# Design review: a nanobody against a Morganella morganii DUF4431 protein

The starting design is a 118-residue nanobody that sits with all three CDR loops against the DUF4431 domain-containing protein of Morganella morganii.

Target sequence, possibly one domain of the protein: MTLTGTLKRVVFPGPPNYESVEEGDEPEPYWVLFTKAPLTCIKDSPDWGSNDQFQLIVRGDFYSKNQHYLNQQVSVTGEMFYAETGHHHTPVLIDVTAIKGVKVISPSDNH

Starting design: EVQLVESGGGLVQPGGSLRLSCTASGMLDRIIITGWYRQAPGNQRELAATISSKGKTKYADSVKGRFTISRDKNTVYLQMNSLKPEDTAVYYCHLIDKQPTGILFEYWGQGTQVTVSS

Predicted structure:
Amino acid sequence: MTLTGTLKRVVFPGPPNYESVEEGDEPEPYWVLFTKAPLTCIKDSPDWGSNDQFQLIVRGDFYSKNQHYLNQQVSVTGEMFYAETGHHHTPVLIDVTAIKGVKVISPSDNH
Amino acid sequence: EVQLVESGGGLVQPGGSLRLSCTASGMLDRIIITGWYRQAPGNQRELAATISSKGKTKYADSVKGRFTISRDKNTVYLQMNSLKPEDTAVYYCHLIDKQPTGILFEYWGQGTQVTVSS
């Protein structure tokens, strides 16, 4: 499945309590895709179809290779699934297989 | 939009001192954690020191007693005393900002080089 949105690095509370970074829990940064509108057609579980934030599950050197996509409009391809562990900080996640930039056509091209 | 600008790095002899500063600018709401990470060549970036909005500090074991972190509004400072060659690294300013929605964003500086050699 392919989703388009703004890619952001978001911090979530991690161990030991998974409750508050301010109170001493470890910050857990993950990349999250923010879509323009909630998805309403997530297969096999319509009760979560109103999500507009999707934590990315990535492998290897994905973060180091793709830093230039942060704060950009991107297209992310992968397998969507429901949160299963405490490290899953959005109700629905995307297990990423591909990412590419989406260029916004400039509104001011005179002459 | 958010910019973190580090200063205070440089070359110093073993046993010397440096004071790093980092000023955050741009559209920030509430900085809940800020501090310094460091990366030596060939190593992973590691925590050196952080301070929370409530004044709680956290230090790497290797710098305890030698480094002191402090904060004044959008500026964080790292006083580094009794510097050793092993402290040689690029030091990166870091902060976590809490949006009114409750979403946390992190930001990194470009880094400032600290070199400790005789």

The structures and outcomes discussed here come from a computational model and, though plausible, are untested by experiment. Numbering runs sequentially along each chain and follows no antibody scheme.

CDR1 and CDR2 meet a short, acidic helix. Binder Arg30 and Lys54 form salt bridges with target Glu22 and Glu23, respectively, and binder Ser53 hydrogen-bonds to that same Glu22. Binder Ile32 and Ile33 rest against target Val21.

CDR3 lies along the target's strands, where binder Leu104 makes a backbone-to-backbone hydrogen bond with target Val11. Around it, binder Ile103 covers target Val10 and Phe34, binder Phe105 lies over target Lys8 and Val10, and binder Glu106 pairs with target Arg9. Binder Ile96 touches target Pro27.

Every substitution is in the binder. Each variant is built on and compared with the reference, the best design up to that point.

## 1. Position 103

Changing isoleucine 103 to leucine is computed to be favorable. The isoleucine touches target Val10 and Phe34, while the leucine keeps only Phe34. Since contact is lost, the benefit may lie in how the differently branched side chain fits against the aromatic ring. This variant becomes the reference.

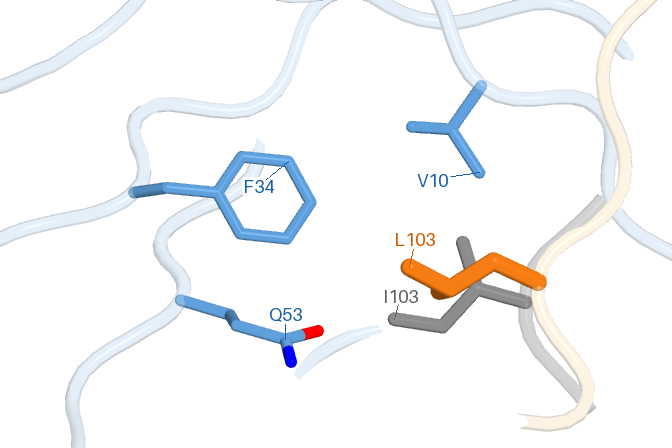
Isoleucine 103 to leucine, with the old side chain in gray, the new one in orange, and target Val10, Phe34 and Gln53 in blue. Throughout, dashed lines are the polar contacts of just the one model drawn; the description keeps to bonds found in a majority of the models.

## 2. Positions 54 and 103

With lysine 54 to tyrosine and leucine 103 to phenylalanine, computed binding goes down sharply. The model cannot place this variant reliably, so its contacts are unknown. Removing the charge that pairs with target Glu23 could be responsible, as could a larger ring beside target Phe34.

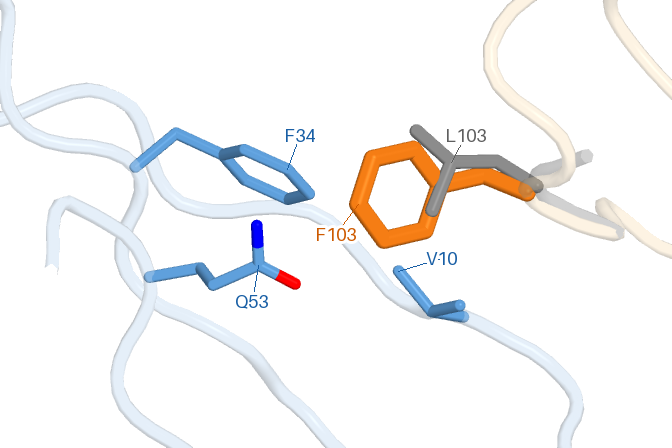
Leucine 103 to phenylalanine, beside target Val10, Phe34 and Gln53.

## 3. Position 103

Leucine 103 to tyrosine scores far below the reference. The leucine's fit against target Phe34 gives way to an uncertain binding arrangement. Because this substitution comes alone, it suggests that the site suits a moderate aliphatic side chain better than a bulky aromatic one.

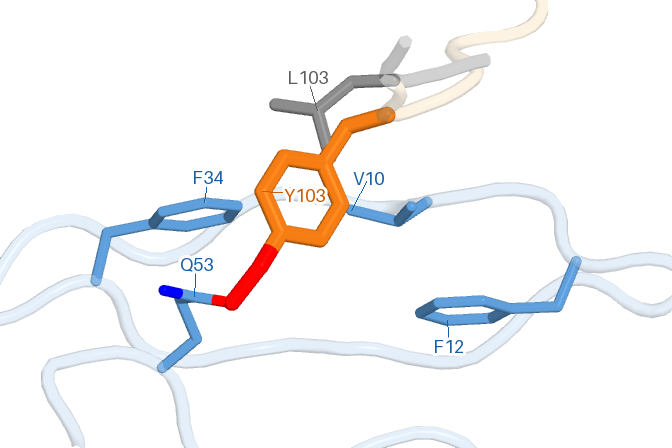
Leucine 103 to tyrosine, with target Val10, Phe12, Phe34 and Gln53.

## 4. Positions 56 and 104

Lysine 56 to arginine, together with leucine 104 to histidine, comes out far behind in the prediction. No dependable complex emerges. In the reference, binder Lys56 only grazes target Glu23, whereas Leu104 nestles against target Val11 and Val21. A polar ring between those valines is the likelier cause, though it is not isolated.

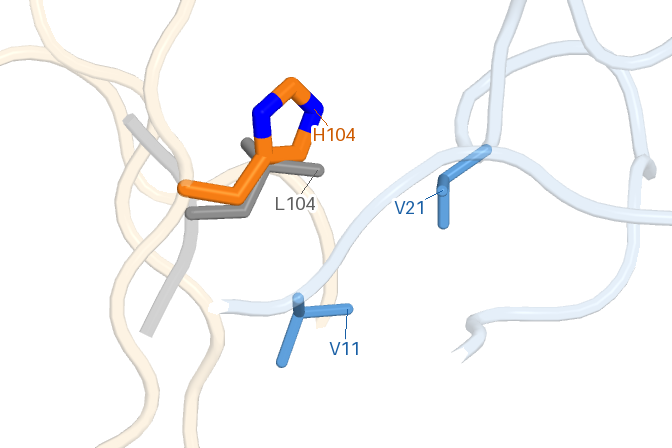
Leucine 104 to histidine, near target Val11 and Val21.

## 5. Positions 54 and 104

Predicted binding is much weaker with lysine 54 to glutamate and leucine 104 to valine. The nanobody's placement is again unresolved. The first substitution puts a negative charge where the lysine pairs with target Glu23, and the second shortens the side chain reaching target Val11 and Val21. Either could hurt.

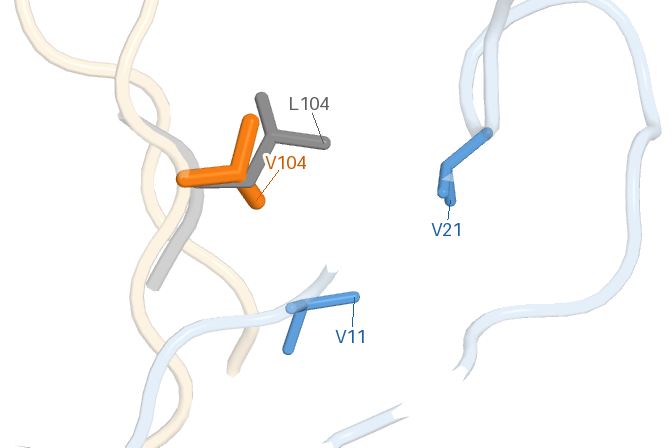
Leucine 104 to valine, alongside target Val11 and Val21.

## 6. Positions 30 and 52

The pairing of arginine 30 to glutamine and serine 52 to aspartate is computed to be unfavorable. Neither new residue holds a target contact. Target Glu22 loses its salt bridge and its hydrogen bond from binder Ser53, and binder Ile32 and Ile33 leave target Val21. Added CDR3 contacts with target Phe34 and Arg9 do not compensate. Making these loops more negative plausibly loosens them from the acidic helix.

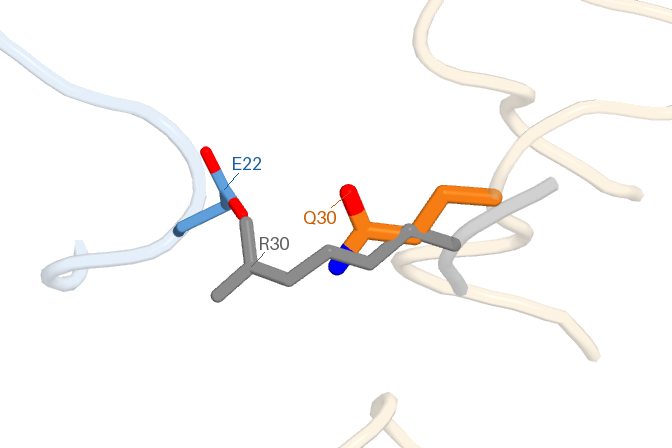
Arginine 30 to glutamine, opposite target Glu22.

## 7. Position 33

Computed binding goes up on changing isoleucine 33 to leucine. The leucine keeps target Val21 and also reaches target Pro27. Binder Ser52 gains a hydrogen bond to the backbone of target Glu22, and binder Lys56 settles against target Glu23, although binder Leu104 loses target Val21. The new shape may seat the loops better around the helix. Leu33 joins Leu103 in the reference.

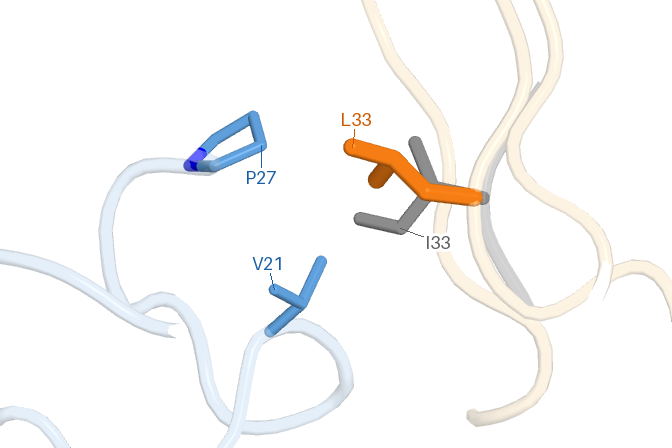
Isoleucine 33 to leucine, with target Val21 and Pro27.

## 8. Positions 56 and 103

A variant carrying lysine 56 to glutamate and leucine 103 to aspartate scores far below the reference. It has no trustworthy docked structure. The lysine hydrogen-bonds to the backbone of target Glu23, and the leucine covers target Phe34. A carboxylate would probably be repelled at the first site and poorly solvated at the second.

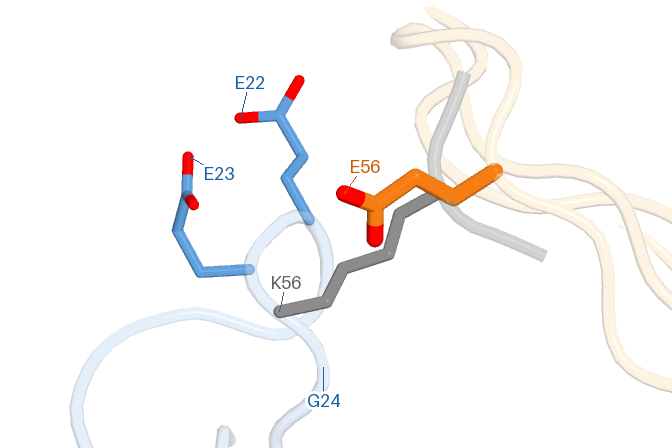
Lysine 56 to glutamate, near target Glu22, Glu23 and Gly24.

## 9. Position 104

Leucine 104 to tyrosine is computed to be strongly unfavorable. The leucine engages target Val11 through both backbone and side chain, but with tyrosine the model finds no convincing fit. The ring may be too large to let the backbones pair.

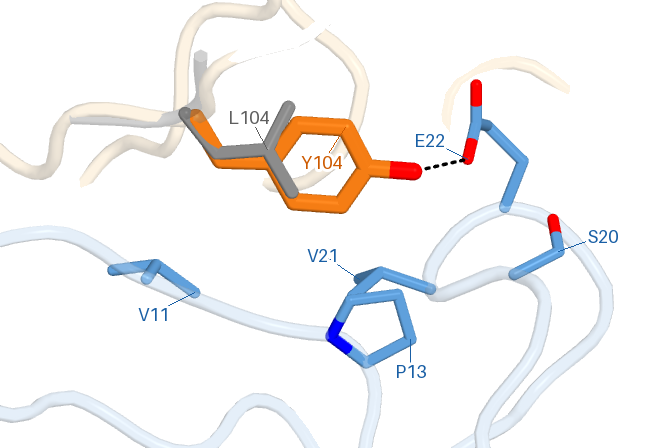
Leucine 104 to tyrosine, among target Val11, Pro13, Ser20, Val21 and Glu22.

## 10. Position 53

Changing serine 53 to tyrosine makes predicted binding much weaker. The hydrogen bond to target Glu22 disappears, and the tyrosine finds no lasting partner. Binder Ser52 also lets go of that glutamate, and binder Lys54 loses its packing against target Glu23. Bulk here seems to push CDR2 away from the helix.

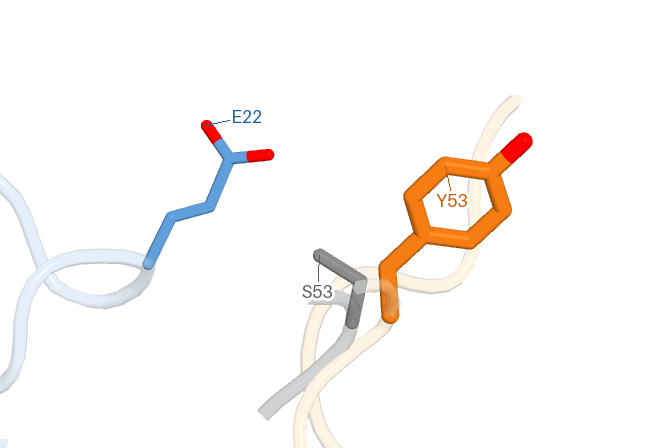
Serine 53 to tyrosine, beside target Glu22.

## 11. Positions 52 and 53

Serine 52 to arginine with serine 53 to threonine comes out about level in the prediction. Position 52 trades target Glu22 for hydrogen bonds to the backbone of target Val21 and Asp25, while Thr53 only brushes Glu22. Binder Lys58 gains a salt bridge with target Glu26, but binder Lys56 releases target Glu23. Gains and losses appear to cancel, and neither substitution is kept.

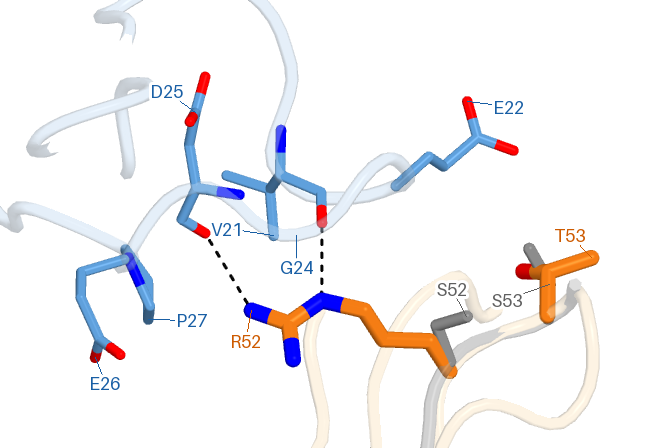
Serine 52 to arginine and serine 53 to threonine, with target Val21, Glu22, Gly24, Asp25, Glu26 and Pro27.

## 12. Position 104

With leucine 104 to isoleucine, computed binding goes down steeply. Both the backbone hydrogen bond and the packing with target Val11 survive. Elsewhere, binder Ser52 loses its hydrogen bond to target Glu22, and binder Lys56 its packing against target Glu23. These modest shifts do not explain so large a drop.

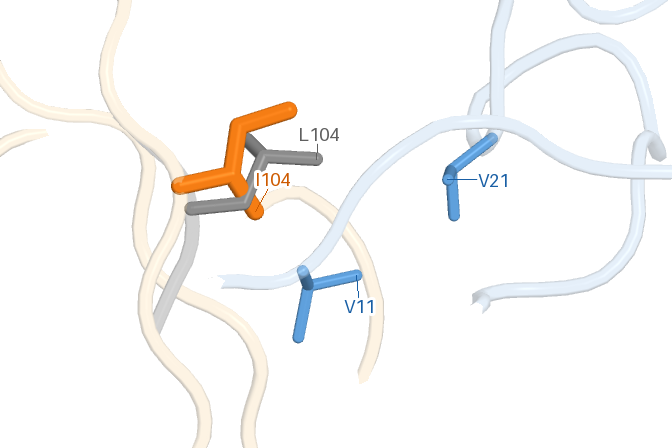
Leucine 104 to isoleucine, next to target Val11 and Val21.

## 13. Position 104

Leucine 104 to valine, now on its own, comes out far behind in the prediction. Valine also preserves the contacts with target Val11, and binder Ile96 gains contact with that residue as binder Lys56 loses packing against target Glu23. The contacts again explain little. Valine and isoleucine both branch next to the backbone, a shape that may fit poorly here.

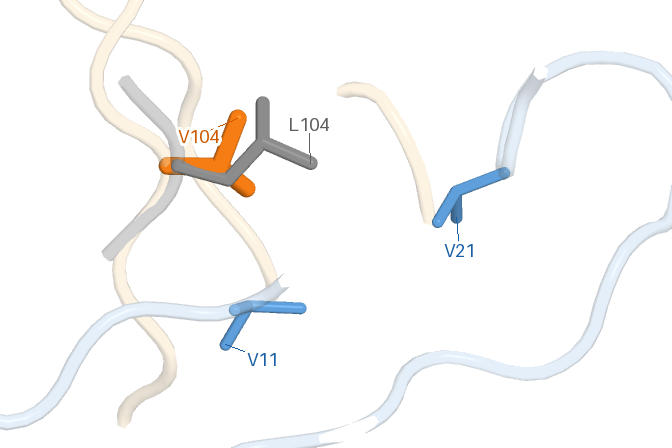
Leucine 104 to valine, with target Val11 and Val21.

## 14. Positions 53 and 105

Combining serine 53 to tyrosine with phenylalanine 105 to tryptophan is computed to be highly unfavorable. The complex is too uncertain to show whether tryptophan keeps the phenylalanine's place over target Lys8 and Val10. Tyr53 is already very costly alone, so this says little about tryptophan.

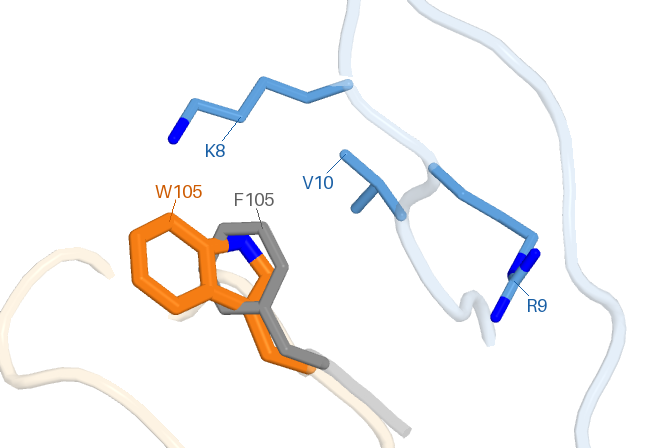
Phenylalanine 105 to tryptophan, near target Lys8, Arg9 and Val10.

## 15. Positions 30 and 105

Predicted binding is essentially unchanged by arginine 30 to glutamine and phenylalanine 105 to tyrosine. The new ring still lies over target Lys8 and Val10. Target Glu22 loses its bonds to binder Arg30 and Ser53 but gains a salt bridge from binder Lys98, which may compensate. The reference stays as it is.

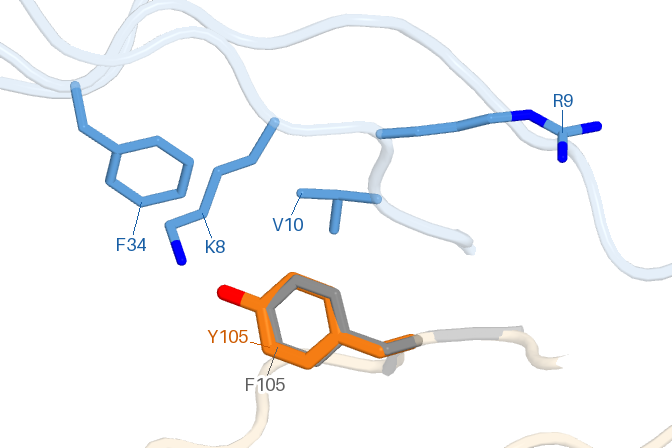
Phenylalanine 105 to tyrosine, with target Lys8, Arg9, Val10 and Phe34.

## 16. Positions 53 and 96

Serine 53 to leucine plus isoleucine 96 to alanine scores far below the reference. The model settles on no clear orientation. One substitution removes the hydroxyl facing target Glu22, and the other trims the side chain that meets target Pro27. Their effects cannot be separated.

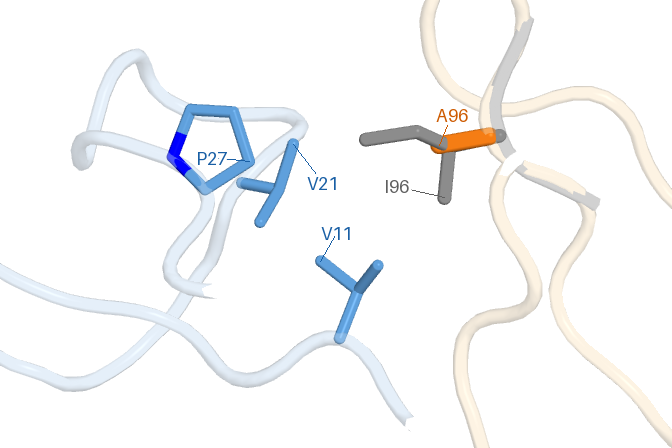
Isoleucine 96 to alanine, with the variant laid onto the reference's pose beside target Val11, Val21 and Pro27.

## 17. Positions 29 and 106

Aspartate 29 to tyrosine with glutamate 106 to aspartate comes out ahead in the prediction. Position 29 has no stable target contact before or after. The shorter Asp106 no longer packs against target Arg9, but keeps that salt bridge and still touches target Val11. Binder Lys58 gains a salt bridge with target Glu26, while binder Ser52 slips from target Glu22. Less negative charge near an acidic surface could help, as could a more compact ion pair. Neither is tested alone, and both substitutions enter the reference.

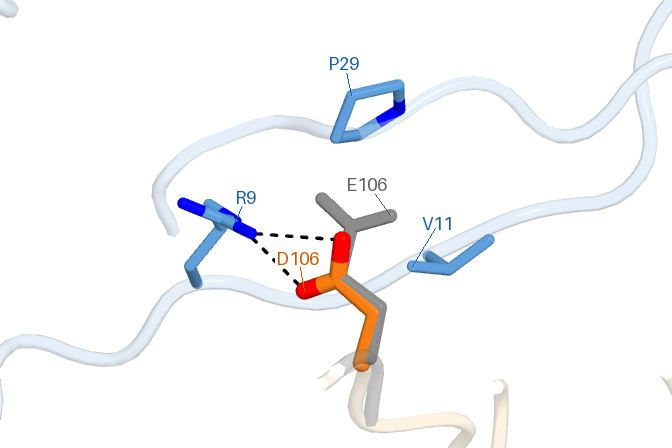
Glutamate 106 to aspartate, beside target Arg9, Val11 and Pro29.

## 18. Position 52

Serine 52 to threonine scores about even with the reference. Where the serine hardly reaches target Glu22, the threonine rests against it and hydrogen-bonds to its backbone. The added contact brings no clear computed benefit, and the serine stays.

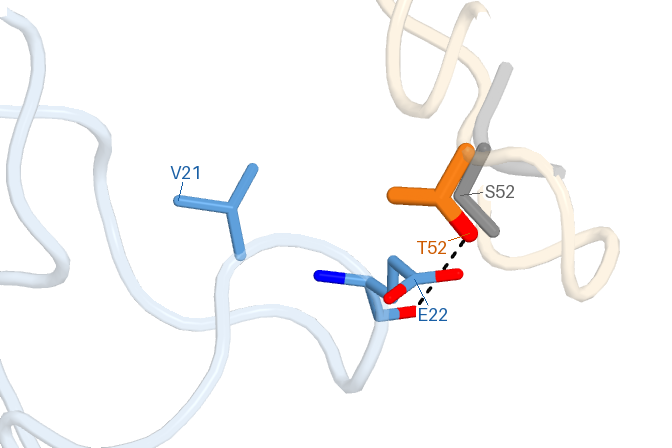
Serine 52 to threonine, near target Val21 and Glu22.

## 19. Position 53

Computed binding goes down with serine 53 to histidine. The ring touches target Glu22 without replacing the serine's hydrogen bond. Binder Lys98 picks up that glutamate, but binder Leu33 loses target Val21 and binder Lys58 loses target Glu26. As with tyrosine, a larger residue appears to disturb the fit around the helix, and it is not kept.

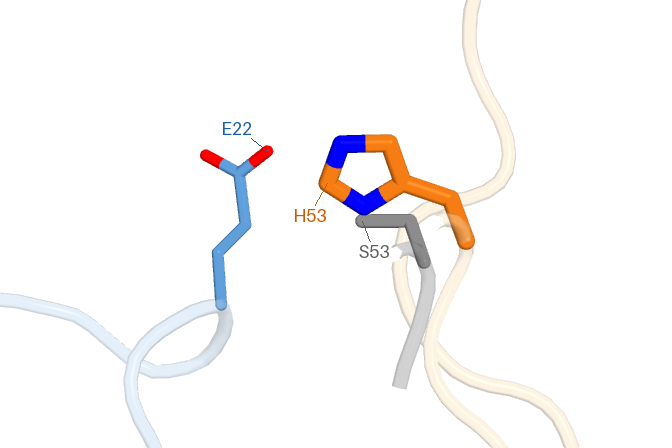
Serine 53 to histidine, opposite target Glu22.

## The final design and what the target wants

The best design is variant 17, which carries aspartate 29 to tyrosine, isoleucine 33 to leucine, isoleucine 103 to leucine and glutamate 106 to aspartate. It scores far above the starting design, and its predicted interface is moderately confident.

Final design: EVQLVESGGGLVQPGGSLRLSCTASGMLYRIILTGWYRQAPGNQRELAATISSKGKTKYADSVKGRFTISRDKNTVYLQMNSLKPEDTAVYYCHLIDKQPTGLLFDYWGQGTQVTVSS

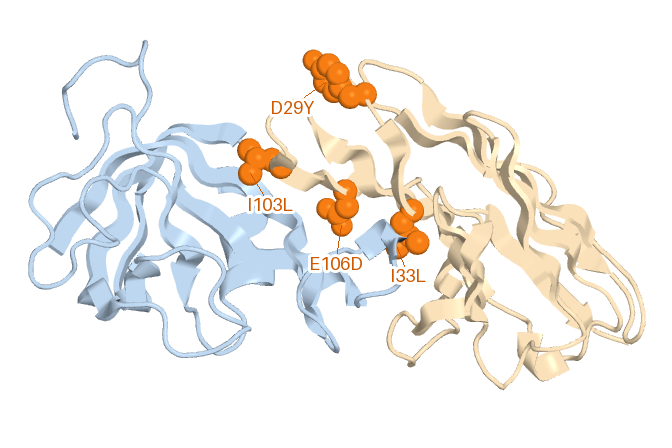
The whole final complex, with the target in pale blue, the binder in pale orange and the side chains that differ from the start as orange spheres.

Along the target's strands, the predictions favor precisely shaped hydrophobic residues in CDR3. Binder Leu104, paired with target Val11, looks especially demanding, since even isoleucine and valine fall far behind. Leucine is also preferred at binder position 103 against target Phe34, where every variant with an aromatic or acidic residue fares badly. Binder position 105 appears to accept phenylalanine or tyrosine, and an acid at 106 maintains the salt bridge with target Arg9.

Around the helix, the predictions favor leucine at binder position 33 against target Val21 and a small hydroxyl side chain at 53 beside target Glu22. Binder Arg30, Lys54, Lys56 and Lys58 supply positive charge for target Glu22, Glu23 and Glu26, although Arg30 seems replaceable. The computed results argue against bulk at binder position 53 and against any of the tested replacements for Leu104. Less firmly, because the evidence comes from paired substitutions, they also argue against acidic residues at binder positions 52, 54 and 56.